The starting design is a 90-residue minibinder that lays the edge of its sheet along a strand of its target, a UpxY family transcription antiterminator from Alistipes.

Target sequence: MSNANRFWYVLQTSFHRELQIQLQLNRMRIRSFIPMHYEETTESGRRRIRRKPAVHNLIFVRISPVWLQKIKTAKLIPAKCMYDKTTQMPLIVPDKQMDDFIALTEGKFEDVLLIDPSTEELERGDMVRITSGMFAGIEGEYIRYRSKNRVVVRIEGFAAVATAEVPEAYIEKISAEAHPVGSPV

Starting design: MEKKVVTLKSSKGYVLDLYAEKEGDKWFVETIDIYPEDDREIPLFVVYLGISYKEGDDLYEDVVEYEEIYGQPEFSKKEDLDKLLKKLNQ

Predicted structure:
Amino acid sequence: MSNANRFWYVLQTSFHRELQIQLQLNRMRIRSFIPMHYEETTESGRRRIRRKPAVHNLIFVRISPVWLQKIKTAKLIPAKCMYDKTTQMPLIVPDKQMDDFIALTEGKFEDVLLIDPSTEELERGDMVRITSGMFAGIEGEYIRYRSKNRVVVRIEGFAAVATAEVPEAYIEKISAEAHPVGSPV
Amino acid sequence: MEKKVVTLKSSKGYVLDLYAEKEGDKWFVETIDIYPEDDREIPLFVVYLGISYKEGDDLYEDVVEYEEIYGQPEFSKKEDLDKLLKKLNQ
Repeated sequence: MSNANRFWYVLQTSFHRELQIQLQLNRMRIRSFIPMHYEETTESGRRRIRRKPAVHNLIFVRISPVWLQKIKTAKLIPAKCMYDKTTQMPLIVPDKQMDDFIALTEGKFEDVLLIDPSTEELERGDMVRITSGMFAGIEGEYIRYRSKNRVVVRIEGFAAVATAEVPEAYIEKISAEAHPVGSPV
Repeated sequence: MEKKVVTLKSSKGYVLDLYAEKEGDKWFVETIDIYPEDDREIPLFVVYLGISYKEGDDLYEDVVEYEEIYGQPEFSKKEDLDKLLKKLNQ
């Protein structure tokens, strides 16, 4: 892979192909992320934890613009790149936002909720930074969700993840210009 | 809880990293991450198991089941996975 700048892009597929697409991306040495839901079951009397995509048909990829265009033009991957409707350019997820989203979804925290915006609507909240506790350093919107005040890392239109409850004493407001959550309007 | 990472270079030239944590007399195996020999940043495939194993259990059967579900080439042989499980229980 060249040493050109890489960005997080959003790919959408059909027929639940995101894991098969990730295999193809891995063979191309392209970093990707699929948000996962974990479910504990009992199978034949044995405890088992199953892992399933939390938002169907969604995969994030970290690649250069040149490689993104190559994938699109040659149709190397059965997925479409999502674009920013206002700029008419491929939608880019800011690194901080993506890093925080990954940290929350993979961190094995209790009462962290992954949210598919196609099935739920979320209120908007003030942009904040968590200053204390297990989520210190996470930035997002401070929203009341499921009867608790939480910080939500939103990838507009595609996915969101909410922390467990965060006391107001543990947050500080940040400038909206510093962290406009992927809303291209 | 006691955690362990066991590494094996497979007979097919891949590097296998098995991630486990102690669960009573068994090891709960979360994943086996499969890497090419020269790149440990991006795995070729991640086998998610999510089940506990003891010495003598058949890790290979579960790995093959997972690989078949996701439509993907065999990355390791039974002998490699048997060695990996033995290393885990050392």

Binder G50 pairs backbone to backbone with target I49, flanked by binder F28, Y48 and I51, which pack on the arginine-rich strand. Binder I42, F45 and Y70 rest on a helix and loop spanning target L19 to R31, while binder E23, E30 and D39 form salt bridges with target R47, K108 and R29.

All structures and effects here come from comparing computer predictions, and none is measured. Each design is compared with the parent, the best so far, which stays unless replaced.

What happens with L59Y, Y66I and Q72E? The design is computed to be strongly unfavorable, and no reliable pose emerges. In the parent, helix residue L59 has no steady target contact, while Y66 and Q72 only graze target R51 and R27, so the contacts do not explain the loss.

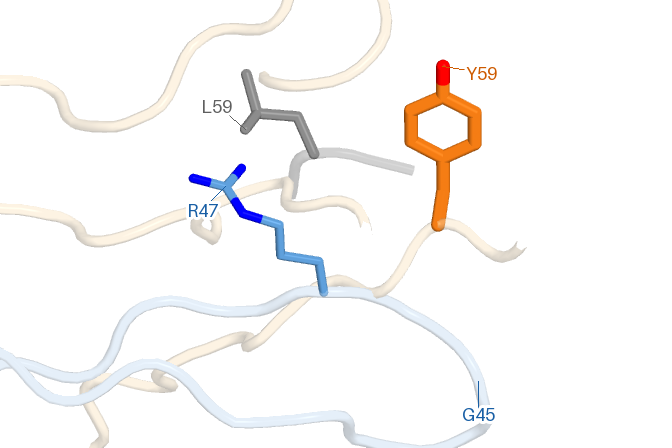
L59Y on the parent's pose near target G45 and R47, with the old side chain gray, the new one orange and target residues blue. These views use one predicted model apiece and draw its polar contacts as dashes; a bond that most other predictions lack is treated as absent in the text.

How do V46T and Y48F fare? They are predicted to be advantageous, and become part of the parent. Both lie in the binder's fourth strand. F48 keeps the tyrosine's packing on target Y38, I49, R50 and R51, suggesting that the ring matters more than the hydroxyl. The more polar T46 brushes target R51, although binder K26 now sits near the like-charged target R46. Neither mutation can be credited alone.

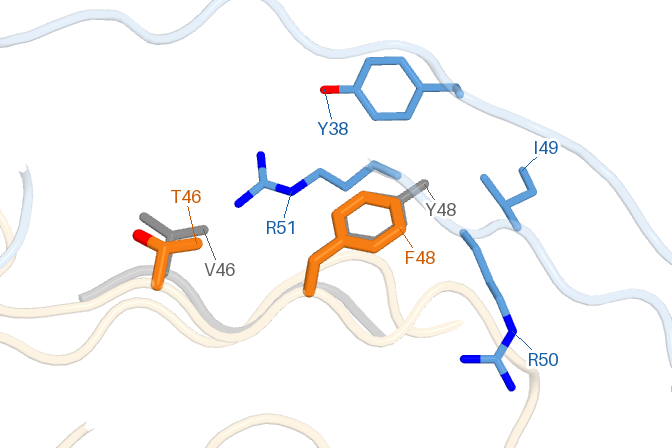
Y48F and V46T beside target Y38, I49, R50 and R51.

What about D39L with L44I? This pair is predicted to be severely damaging, leaving the pose uncertain. Leucine cannot make loop residue D39's salt bridge with target R29. Isoleucine also branches closer to the backbone than L44, which skims the target helix, so either could contribute.

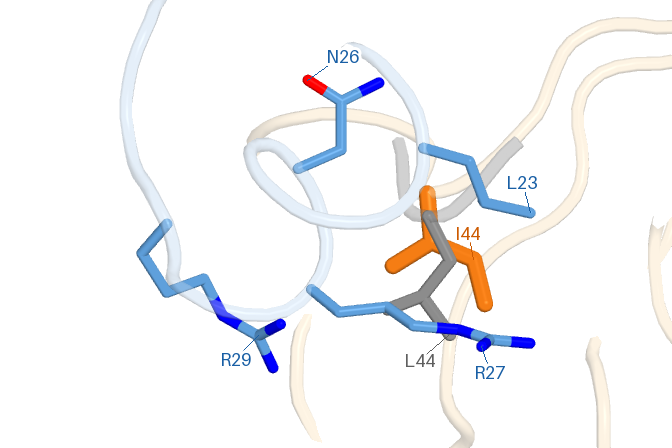
L44I beside target L23, N26, R27 and R29.

Where do E30A and Y53E lead? The result is computed to be very unfavorable, with no dependable placement. In this parent E30 only grazes target K108, and Y53 has no steady partner. Both sit in binder strands, so the cost might lie in the sheet itself.

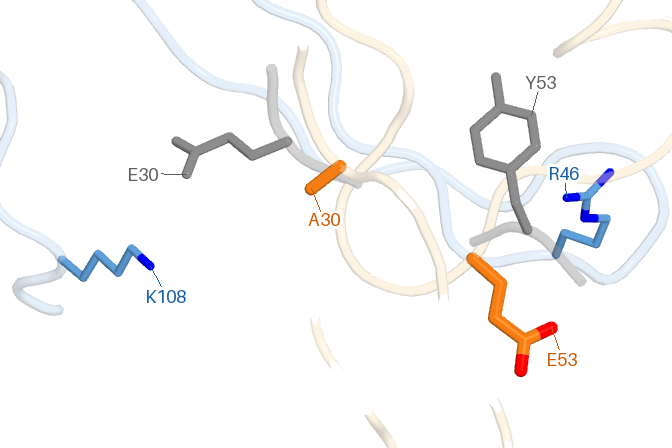
E30A and Y53E on the parent's pose, with target R46 and K108.

What comes of F45L and Q72M? The combination is computed to be favorable and is carried forward. L45 only brushes target L23, where phenylalanine packed. Loop residue 72 shifts from target L23 to L19 and Q20, a surface that plausibly suits a flexible, nonpolar methionine. Elsewhere, binder D62 and E65 gain salt bridges with target R48, and E65 with R50, while the K26 charge conflict eases. Binder F28 loses packing on target R47, and I42 a hydrogen bond to R29, so the gain may reflect a wider adjustment.

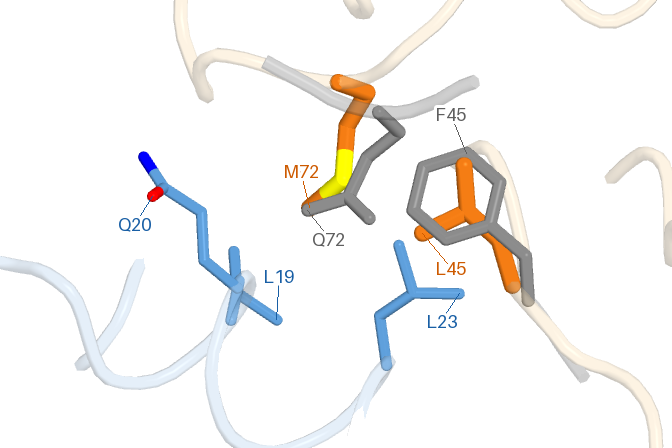
Q72M and F45L beside target L19, Q20 and L23.

And L49Y, I51F and E65Q together? They are predicted to be highly damaging, and the binder has no clear pose. Glutamine removes the charge that pairs with target R48 and R50. The new rings flank G50, where L49 makes a backbone hydrogen bond to target R48 and I51 packs on R46 and R48, and they may crowd the strand pairing.

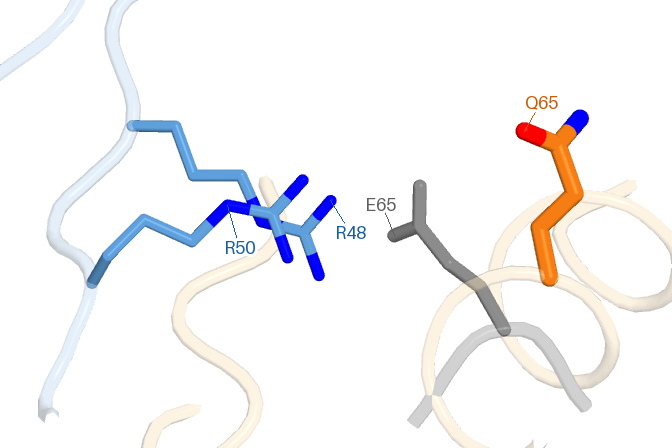
E65Q on the parent's pose, with target R48 and R50.

What follows from K12N, F48Y and Y70N? This design is predicted to be advantageous and becomes the parent. Position 12 has no steady target contact before or after. The restored Y48 packs on target Y38, I49 and R51 but no longer R50. N70 keeps a backbone hydrogen bond to target Q20 while giving up packing on L19, and binder D62 loses its salt bridge. These contacts do not account for the gain, but either ring evidently can serve at 48.

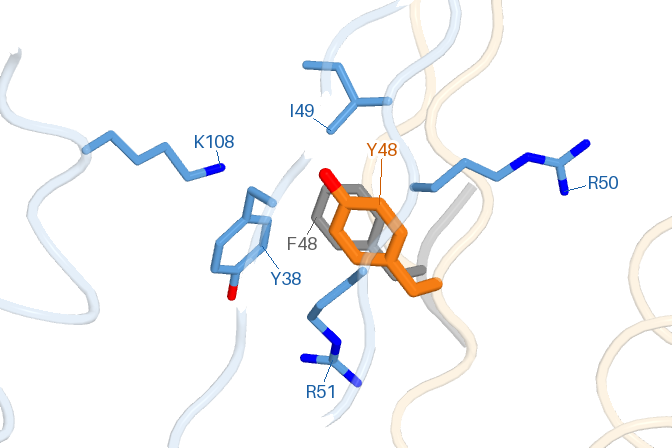
F48Y among target Y38, I49, R50, R51 and K108.

How does the parent take E21D, G71V and M72L? The change is computed to be markedly unfavorable. M72 packs on target L19, Q20 and L23 in the parent, but L72 has no steady contact, and V71 loses glycine's light touch on Q20. Binder N70 and P73 also let go, with little in return: I69 packs on target L23 and D21 grazes K108. Branched side chains may keep this loop from settling on the helix.

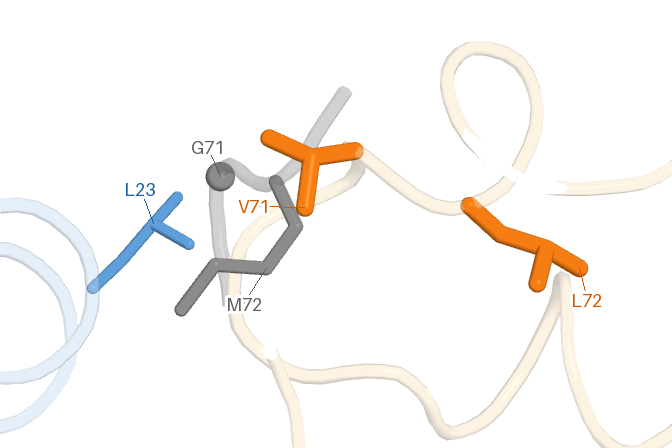
M72L and G71V near target L23, with the parent laid onto the new pose.

What do E30V, L44M and S52L do? They are predicted to be heavily damaging. Valine forfeits E30's salt bridge with target K108. M44 merely skims target L23 and R27, whereas L44 packs on R27 and makes a backbone hydrogen bond to N26. L52 gains backbone pairing with target R47, and binder D62 a salt bridge with R46, but binder L49 loses its bond to R48 and M72 its packing on Q20. Extending the pairing apparently cannot offset these losses.

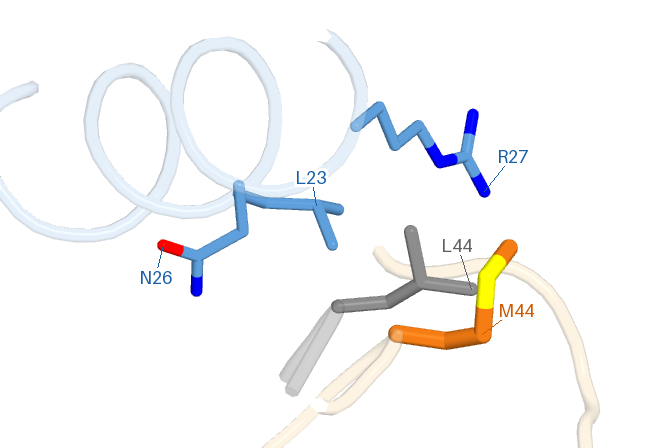
L44M beside target L23, N26 and R27.

What if D38E comes with Y48E? The outcome is computed to be sharply unfavorable, with the pose unresolved. Loop residue D38 has no steady partner, making the lost ring the likelier cause. Despite the nearby arginines, glutamate offers little flat surface for target Y38, I49 and R51.

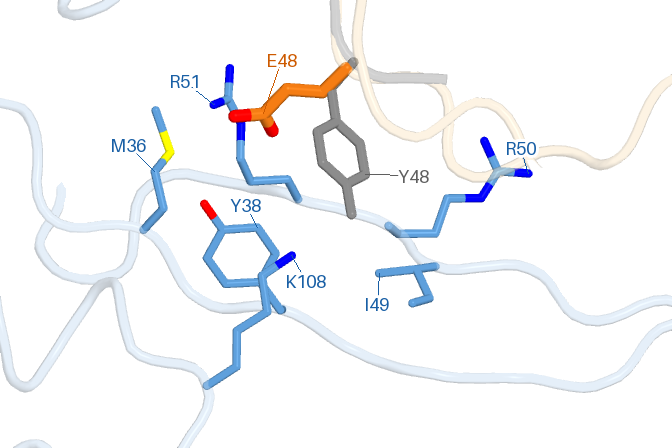
Y48E on the parent's pose, with target M36, Y38, I49, R50, R51 and K108.

How about L44G and F75H? Together they are predicted to be very damaging, and no firm pose is found. Glycine removes the side chain that packs on target R27 and may loosen the strand. Histidine is more polar than F75, probably a poorer match for its partner, target L23.

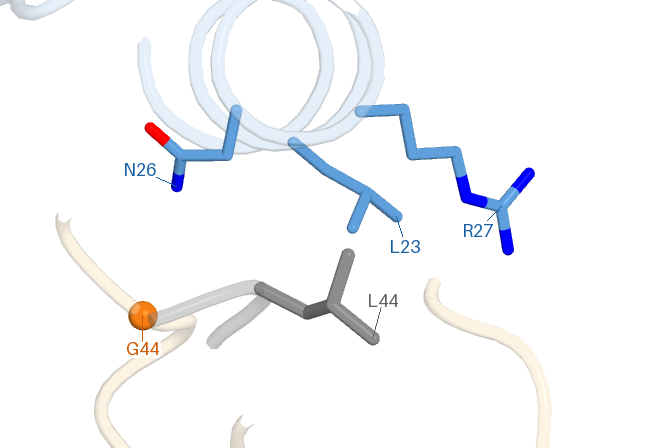
L44G on the parent's pose, with target L23, N26 and R27.

What is the effect of I42F with L49V? It is computed to be unfavorable, though not drastically. The larger F42 extends the loop's packing from target N26 and R29 to I30 and R31. V49, however, loses the backbone hydrogen bond to target R48 and only grazes I49. Strand pairing may be worth more than the added surface.

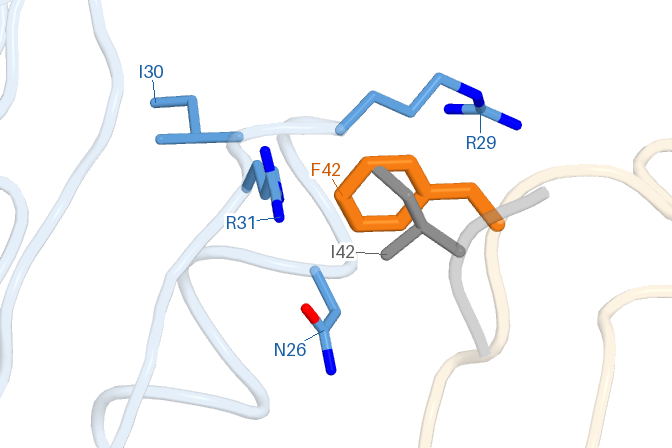
I42F against target N26, R29, I30 and R31.

How do E23Y and I51E turn out? The pair is predicted to be severely damaging, without a trustworthy pose. Tyrosine gives up the salt bridge with target R47. Glutamate might seem suited to target R46 and R48, but isoleucine probably packs on their nonpolar stems, and it favors strand geometry.

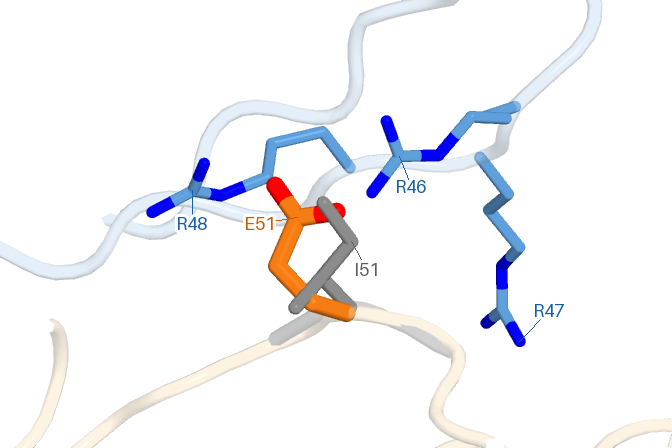
I51E on the parent's pose, with target R46, R47 and R48.

What happens under L44Y and G50Q? The design is computed to be strongly unfavorable, and its placement is unclear. Tyrosine puts a bulky ring where leucine fits against target R27. Glutamine adds a side chain where G50 pairs with target I49, and there may be no room for one.

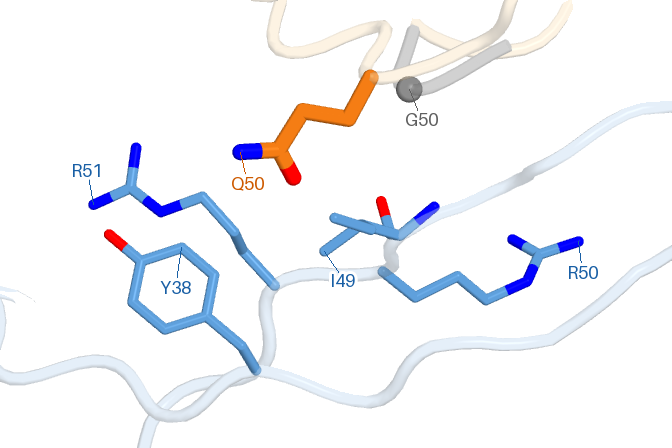
G50Q beside target Y38, I49, R50 and R51.

And with F28D, L44H and M72P? A large damaging effect is predicted, with no settled pose. Three nonpolar contacts change at once: F28 on target R47 and I49, L44 on R27, and M72 on L19, Q20 and L23. Charge, polarity and proline's rigidity could each disturb that packing.

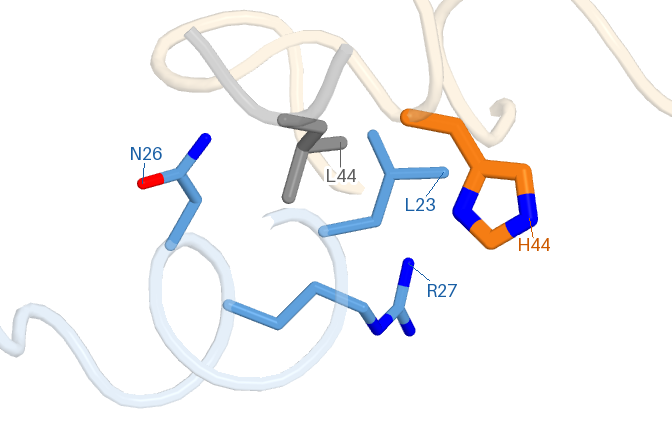
L44H beside target L23, N26 and R27.

What do D38G and I51D bring? They are computed to be highly unfavorable, again lacking a reliable pose. D38 has no steady contact to lose, though glycine may loosen its loop. Aspartate is short and poor in strands, so it probably cannot replace I51's packing on target R46 and R48.

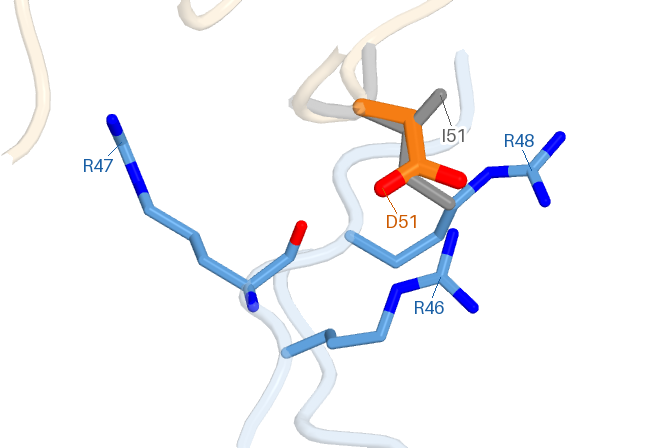
I51D on the parent's pose, with target R46, R47 and R48.

The best design overall carries K12N, F45L, V46T, Y70N and Q72M, with position 48 back to tyrosine. It is computed to be far more favorable than the start, with a confidently predicted interface.

Final design: MEKKVVTLKSSNGYVLDLYAEKEGDKWFVETIDIYPEDDREIPLLTVYLGISYKEGDDLYEDVVEYEEINGMPEFSKKEDLDKLLKKLNQ

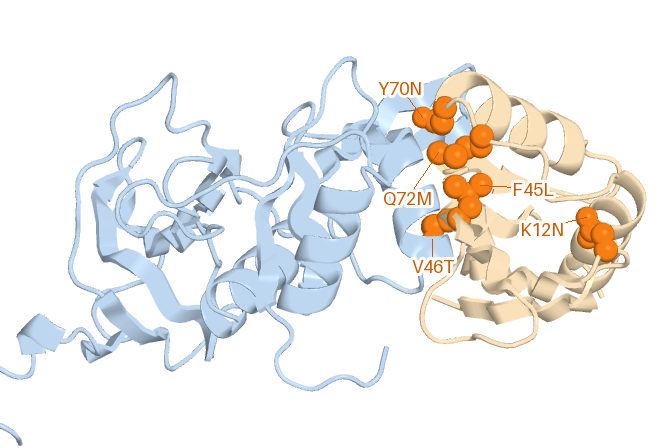
The final complex, with the target pale blue, the binder pale orange and side chains that differ from the start as orange spheres.

What, then, does this target want? Mutations always come in groups here, so each preference is an inference. Along the target strand, the predictions favor backbone pairing through binder L49 and G50, flanked by tyrosine or phenylalanine at 48, isoleucine at 51 and phenylalanine at 28. Over the target helix and loop they favor nonpolar packing from binder I42, L44, M72, P73 and F75, with backbone hydrogen bonds at P43, L44 and N70. Acids suit binder positions 23, 30 and 39, facing target R47, K108 and R29.

The predictions argue against acids at the packing positions 28, 48 and 51, even beside arginines. They also disfavor adding bulk at 49 to 51, replacing L44, and putting branched or rigid residues at 71 and 72.